User: The target is a gamma-glutamylcyclotransferase family protein from Phaeodactylibacter: MKLSEMRPLFVYGTLLFPEILRLLLGRLPGSSEAVLHGYHRFSIHDGADIRPYPAVFPRAASEVRGLLLYGLSPKEHTVLDAYEGEDYVKTAVSVLQDDQRVEASVYIWRADKRGQLRGVWDPEQFMRQHLGAYLKHMK

The starting antibody Fv is: VH: DVKLQESGGGLVQPGGSLKLSCAASGFTFSSYSMSWVRQTPEKRLEWVAYIYSDGSTSYYPDTVKGRFTISRDNAKNTLYLQMNSLKEDTAMYYCARGAYDFTGDNFMGVWGAGTTVTVSS VL: DIQMTQSPSSLSASLGGKVTITCKASQDIYDALAWYQHKPGKGPRLLIHYASTLQPGIPSRFSGSGSGRDYSFSISNLEPEDIATYYCLQHYVLFTFGGGTKLEIK

Co-folded model of the target and the binder:
């Protein structure tokens, strides 16, 4: 209830897309652009299977551009926690928005599965090649 | 056109100091991480400093850590390298912009033409 | 620290031919490998990032491949303007360049 209810959520992957947020939350929360320093947005490789969604993990001299989502209710946070599942850990971070540091929460990949992370995930490629199928699988 | 122009190179004695500048134009300077990379007389490329777009955090290899300081002035679109306690640092020094795109990646995408530093006793 | 071993250190080939340069990392770098061209009097030019992705404006006769620790770079249909020194860069743990490959065309 306390600090987590006051923090915006930094999103960098599938939650960048309004279509996905509307399916999960029934609305589009207010947002602004932000940058997370010291992390990298990886592709996830599960054997030969390359997942359509990404993960972030610490990496020096790297950054992730994404969105801060504001005004999420405790119920909405619970929906998003369930959506992200057990492979991600919700973590407190500091992000840069308009040259100011903002305290936020972010879903970071599990450390014990770090070996699955490689390359870089492209949100525009996801939009072109995966978003349509991804939305169908969500319902 | 994206341009990076280094200046401030020259001849310096061992133990001396020198400050390099890099003037940036043709892009939003404050949106990009920046690096300094040098080419040694043996033609090896060595990364020597990195700074985030907002100037908040910098990284250095052990070979220059404590002697070199990278900094930036986003209002002047200028990157700096303060080099102290110079020794085996003779090289062509390049200013490089991060290859930022949708990924926010850290590798060097655009480079200047370089400025020469010679450390000679 | 990640060490990068680039081979060969120099190379001579005929116009219209093909050359291949390799870089080996001391550990997995998870595809975080870039290739650069460097000509005297100019700054290095980025050709390929993430092992195989060609930068916009770079001719398709340049190519890259590899994963894990082992990476390759090739130039086909060699042209006179390809005379340069070529470097790989790992950018997974900070930055390490390979030792370079000087290409001459005969």

How does it sit?

Model: Heavy Tyr50, Tyr52 and Tyr59 gather around the target's Ala61, while the light chain reaches its Arg59 and Arg114 to Val120. Numbering is sequential along each chain; antibody residues are marked heavy or light, and unmarked ones are the target's. All structures, and all verdicts on binding, are computed rather than measured.

User: What about lysine in place of heavy Tyr50, with histidine in place of light Tyr30?

Model: The pair is predicted to be very harmful. Heavy Tyr50 rests on Ala61, and light Tyr30 lies against Arg118 with a backbone bond to Gly119. The variant has no reliable placement, and neither substitution can be singled out.

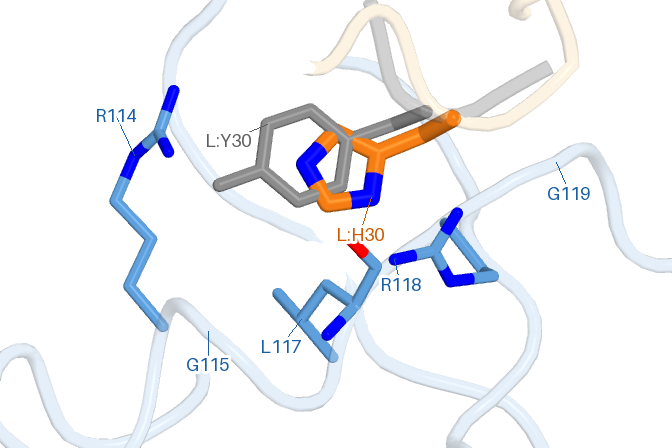
Histidine in place of light Tyr30, overlaid on the earlier pose near Arg118 and Gly119, with the old side chain gray, the new orange and target residues blue. These views use one predicted model apiece and draw its polar contacts as dashes; only those that persist from model to model count as bonds in the text.

User: Leucine in place of heavy Tyr52, with glutamate in place of heavy Tyr100?

Model: This is computed to be strongly unfavorable, with the docking left uncertain. Heavy Tyr52 touches His37 and hydrogen-bonds to the backbone of Gly38, Ala61 and Ser62, which a leucine side chain cannot do. Heavy Tyr100 has no stable contact, though its replacement may also matter.

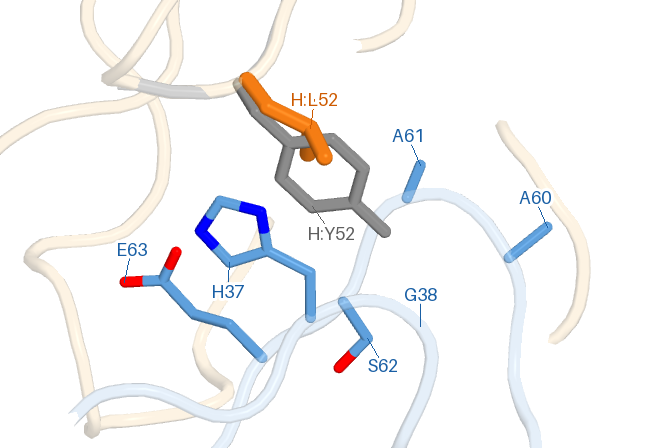
Leucine in place of heavy Tyr52, overlaid on the earlier pose near His37, Gly38, Ala61 and Ser62.

User: Arginine in place of heavy Asp105?

Model: The modelled interface deteriorates sharply, and no dependable pose emerges. The aspartate only grazes His40 and Val120, but nearby Arg59 may repel a positive replacement.

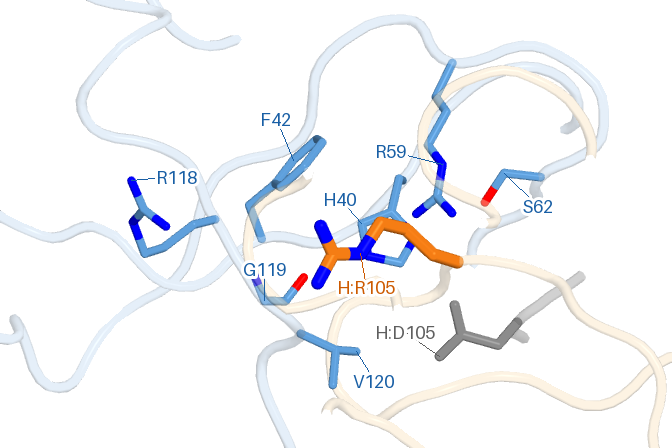
Arginine in place of heavy Asp105, overlaid on the earlier pose near His40, Arg59 and Val120.

User: Glutamine in place of light Asp31?

Model: It is predicted to be very harmful, leaving the binding mode unresolved. Neutral glutamine cannot keep the aspartate's salt bridge to Arg118, which suggests that this charge pair is an anchor.

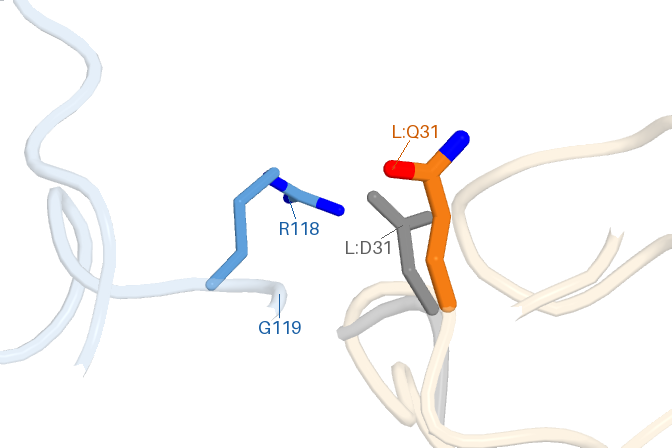
Glutamine in place of light Asp31, overlaid on the earlier pose near Arg118 and Gly119.

User: Glutamine in place of heavy Asp105?

Model: This step is computed to be unfavorable. Glutamine settles against His40, but the antibody shifts and hydrogen bonds to Arg41, Arg59 and Arg65 disappear. The new contacts apparently do not compensate.

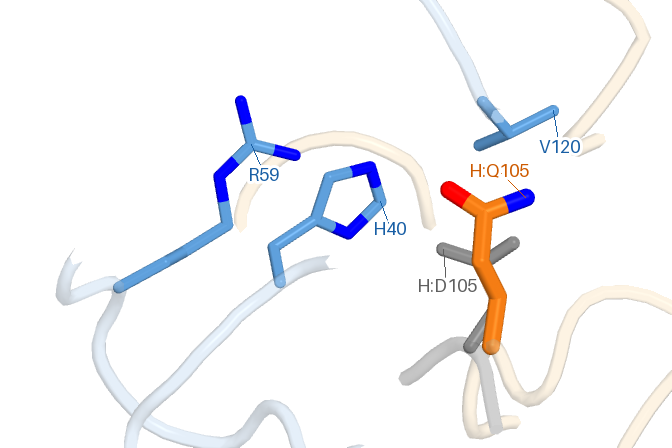
Glutamine in place of heavy Asp105, with His40, Arg59 and Val120.

User: Phenylalanine in place of light Tyr50?

Model: The modelled interface deteriorates. The ring still covers Gly119 and Val120, but removing the hydroxyl ends its hydrogen bonds to His40 and Arg59, the likely cost.

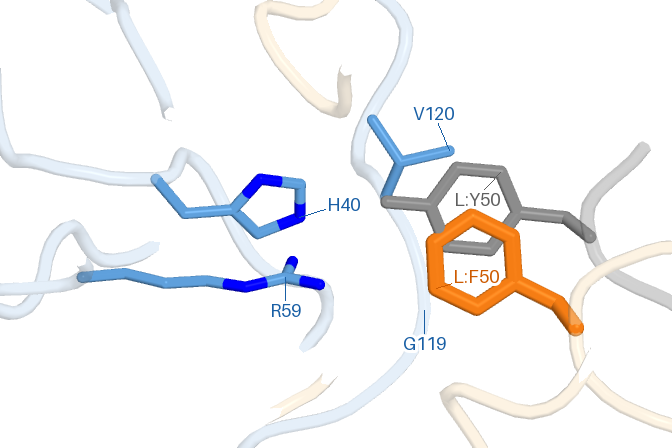
Phenylalanine in place of light Tyr50, with His40, Arg59, Gly119 and Val120.

User: Alanine in place of heavy Thr103, with asparagine in place of light His91?

Model: Together they are predicted to be helpful, and both enter the running best. Heavy Ala103, like the threonine, only brushes the target. Light Asn91 keeps the backbone bond to Arg59 but loses the side-chain one. Elsewhere some bonds go, while heavy Tyr50, Ser53 and Asp54 gain bonds to Ala61, Glu63 and His37 respectively. Smaller side chains may allow better seating, but the credit cannot be divided.

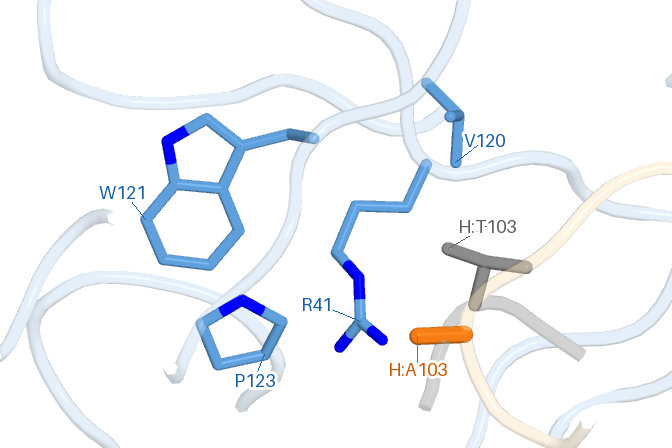
Alanine in place of heavy Thr103, with Arg41, Val120, Trp121 and Pro123.

User: Aspartate in place of light Val93?

Model: The modelled interface improves, so this joins the running best. Valine makes no lasting contact, aspartate just skims Ala60, and bonds to His37 and Arg114 vanish elsewhere. The contacts do not explain the gain, though negative charge may suit this arginine-rich surface.

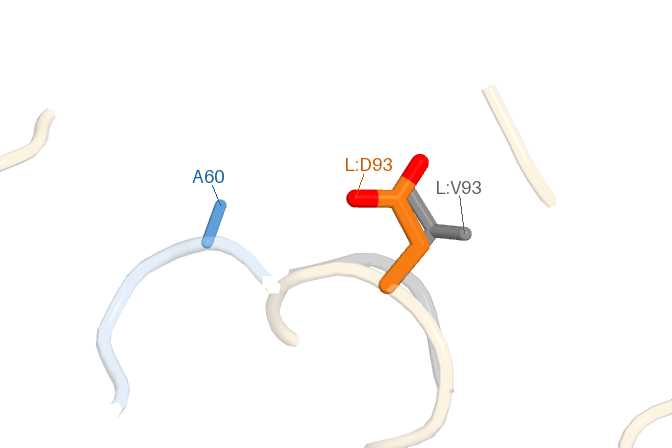
Aspartate in place of light Val93, with Ala60.

User: Methionine in place of heavy Tyr50?

Model: That is computed to be strongly unfavorable. Methionine still touches Ala61 but cannot repeat the tyrosine's hydrogen bond to its backbone, and heavy Ser53 loses a bond to Glu63. Greasy contact alone seems insufficient here.

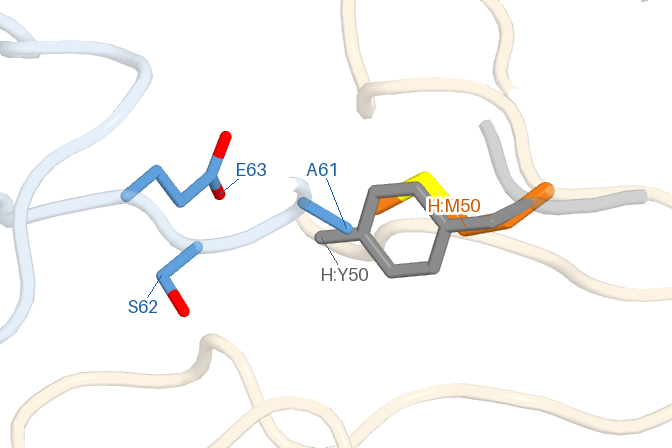
Methionine in place of heavy Tyr50, with Ala61, Ser62 and Glu63.

User: Threonine in place of heavy Ser56, with aspartate in place of light Tyr30?

Model: The combination is predicted to be harmful. The threonine bonds to Arg101, where serine is marginal, and the aspartate gives up contact with Gly115 while gaining a salt bridge to Arg118 and a bond to Gly119. But the pose moves, and heavy Tyr50 and Tyr52 lose bonds to Ala61 and Ser62, perhaps outweighing those gains.

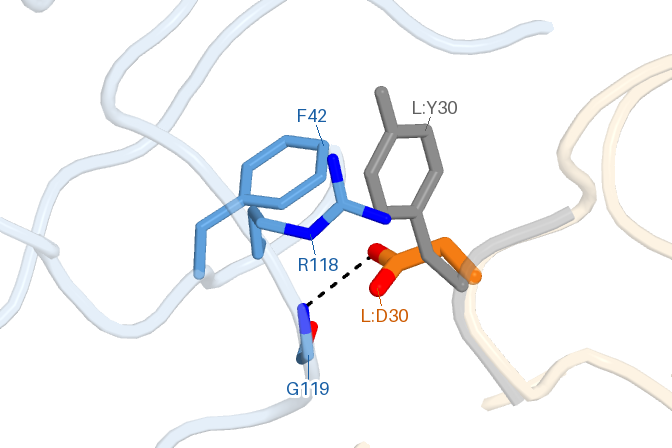
Aspartate in place of light Tyr30, with the old binder overlaid on the new pose near Arg118 and Gly119.

User: Lysine in place of heavy Asp105?

Model: The modelled interface deteriorates badly. In the running best, this aspartate lies against His40 and forms a salt bridge with Arg59. Lysine holds neither and the antibody shifts, consistent with charge repulsion.

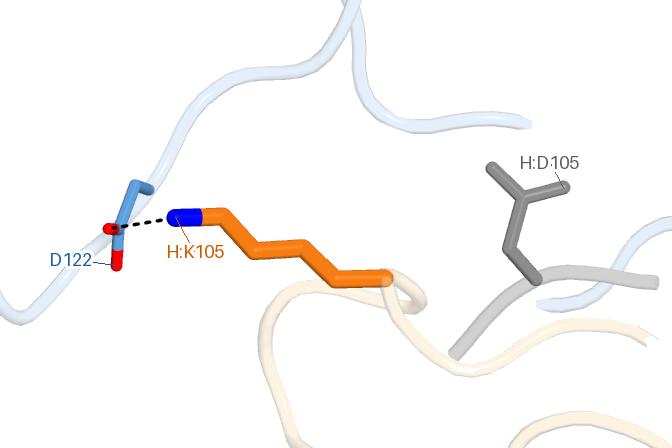
Lysine in place of heavy Asp105, with the old binder overlaid on the new pose near Asp122.

User: Glutamate in place of heavy Phe102, with tryptophan in place of light Asp31?

Model: This is predicted to be very harmful. The glutamate loses the phenylalanine's contact with Arg65, and the tryptophan touches Arg118 without a salt bridge. Either could contribute, though the lost bridge echoes the glutamine result at light position 31.

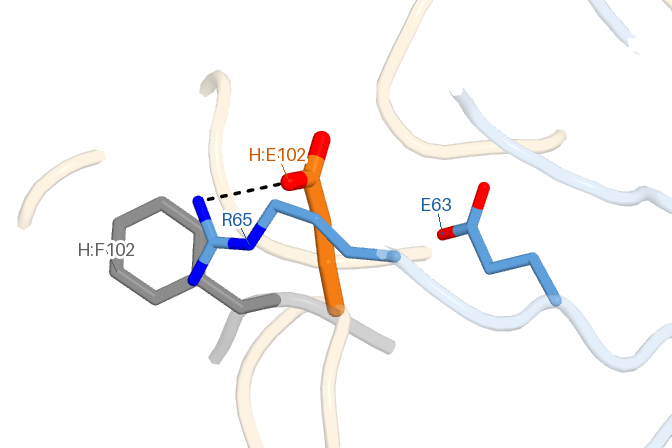
Glutamate in place of heavy Phe102, with Glu63 and Arg65.

User: Lysine in place of heavy Tyr52, with tyrosine in place of heavy Asp105?

Model: The pair is computed to be strongly unfavorable, and no trustworthy pose results. It removes both the ring nestled against His37 and Ala61 to Glu63 and the charge paired with Arg59, so either loss could be responsible.

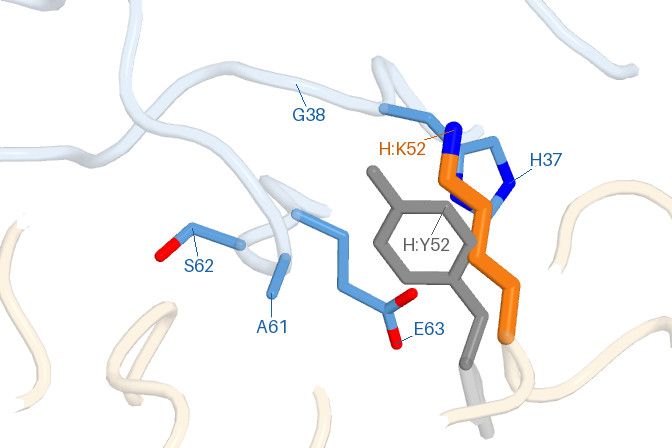
Lysine in place of heavy Tyr52, with His37, Gly38, Ala61, Ser62 and Glu63.

User: Tryptophan in place of heavy Phe102?

Model: It is predicted to be harmless, with no clear gain, so the running best stands. The larger ring keeps Arg65 and reaches Glu63, while heavy Tyr100 leaves Val120. Either aromatic seems to fit.

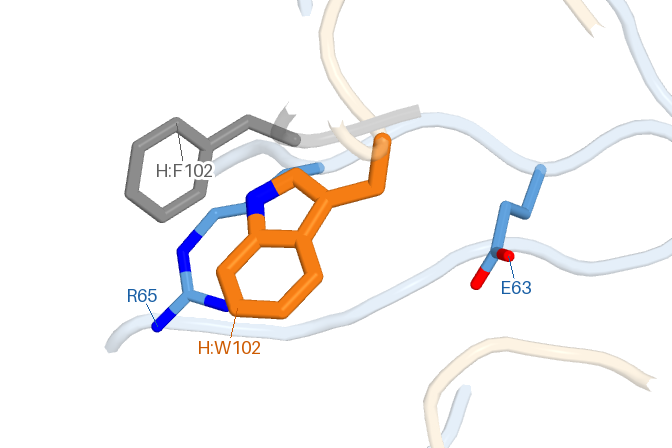
Tryptophan in place of heavy Phe102, with Glu63 and Arg65.

User: Arginine in place of heavy Ser33?

Model: The modelled interface deteriorates severely. Serine sits at the fringe of Glu63, yet arginine finds no stable partner. The pose changes, breaking bonds from heavy Ser53 and Asp54 to Glu63 and His37, possibly because the long side chain lacks room.

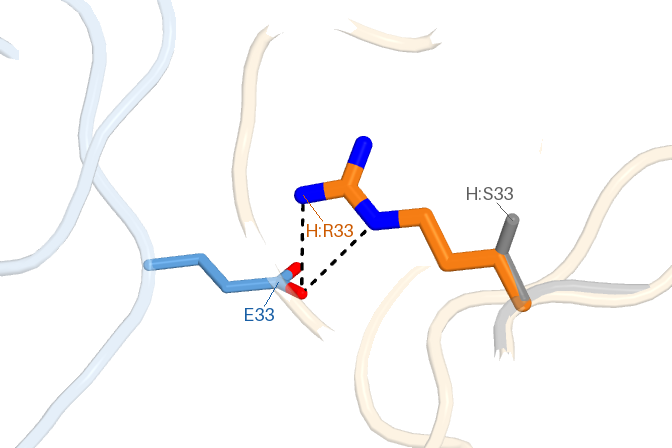
Arginine in place of heavy Ser33, with the old binder overlaid on the new pose near the target's Glu33.

User: Glutamate in place of heavy Asp105, with serine in place of heavy Asn106?

Model: This step is computed to be unfavorable. Glutamate preserves the Arg59 salt bridge and bonds to His40, but serine drops the asparagine's bond to the Ala61 backbone. That loss or the longer acid could be the cause.

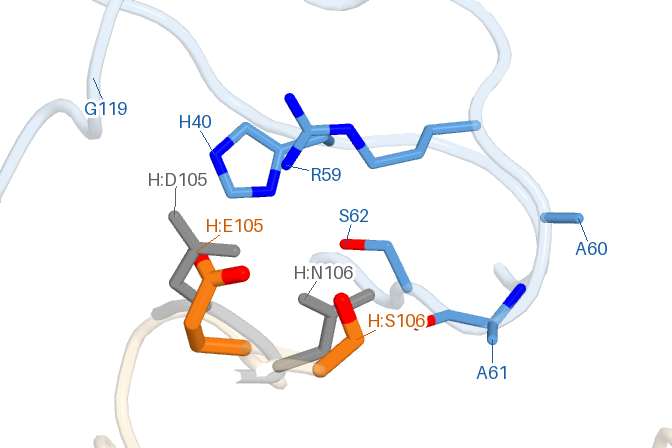
Glutamate and serine in place of heavy Asp105 and Asn106, with His40, Arg59 and Ala61.

User: Serine in place of heavy Ala103, with tryptophan in place of light Leu94?

Model: Together they are predicted to be very harmful. Serine loses the alanine's contact with Glu63, and tryptophan extends the leucine's reach from Ala60 to Ala61. Heavy Tyr52 lets go of Ala61 and Ser62, which may reflect crowding, although neither substitution is tested alone.

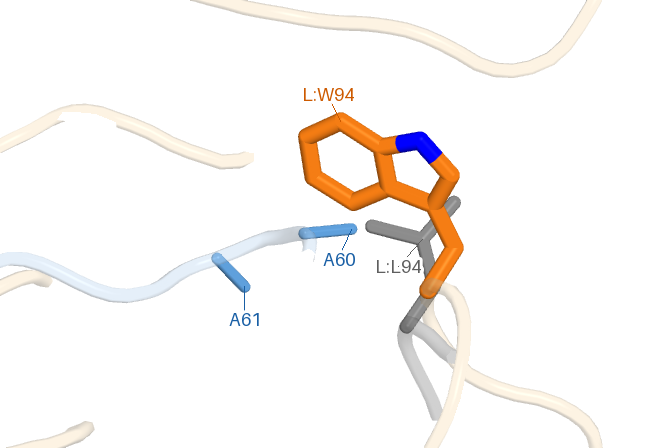
Tryptophan in place of light Leu94, with Ala60 and Ala61.

User: Which design is best overall, and what does this target want?

Model: The best carries heavy Ala103, light Asn91 and light Asp93, and is predicted to be far better than the start, with a confidently modelled interface: VH: DVKLQESGGGLVQPGGSLKLSCAASGFTFSSYSMSWVRQTPEKRLEWVAYIYSDGSTSYYPDTVKGRFTISRDNAKNTLYLQMNSLKEDTAMYYCARGAYDFAGDNFMGVWGAGTTVTVSS VL: DIQMTQSPSSLSASLGGKVTITCKASQDIYDALAWYQHKPGKGPRLLIHYASTLQPGIPSRFSGSGSGRDYSFSISNLEPEDIATYYCLQNYDLFTFGGGTKLEIK

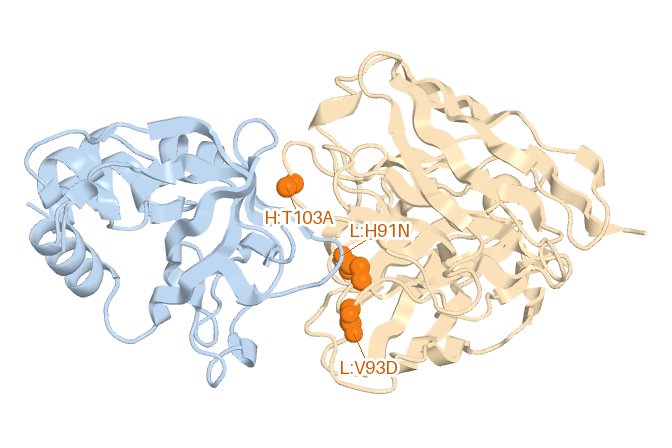
The final complex, with the target pale blue, the binder pale orange and side chains that differ from the start as orange spheres.

The predictions favor aspartates at heavy 105 and light 31, facing Arg59 and Arg118. They favor tyrosines at heavy 50 and 52, which combine ring contact with bonds to the target's backbone around Ala61, with heavy Asn106 bonding there too. Light 50 prefers tyrosine to phenylalanine, and heavy 102 accepts phenylalanine or tryptophan against Arg65. Aspartate suits light 93, while heavy Ala103 and light Asn91 are supported only as a pair.

The predictions argue against neutralizing either salt-bridging aspartate, placing positive charge at heavy 105, and adding bulk at heavy 33 or possibly light 94. New contacts tend not to pay when they come at the expense of the hold on Ala61 to Glu63.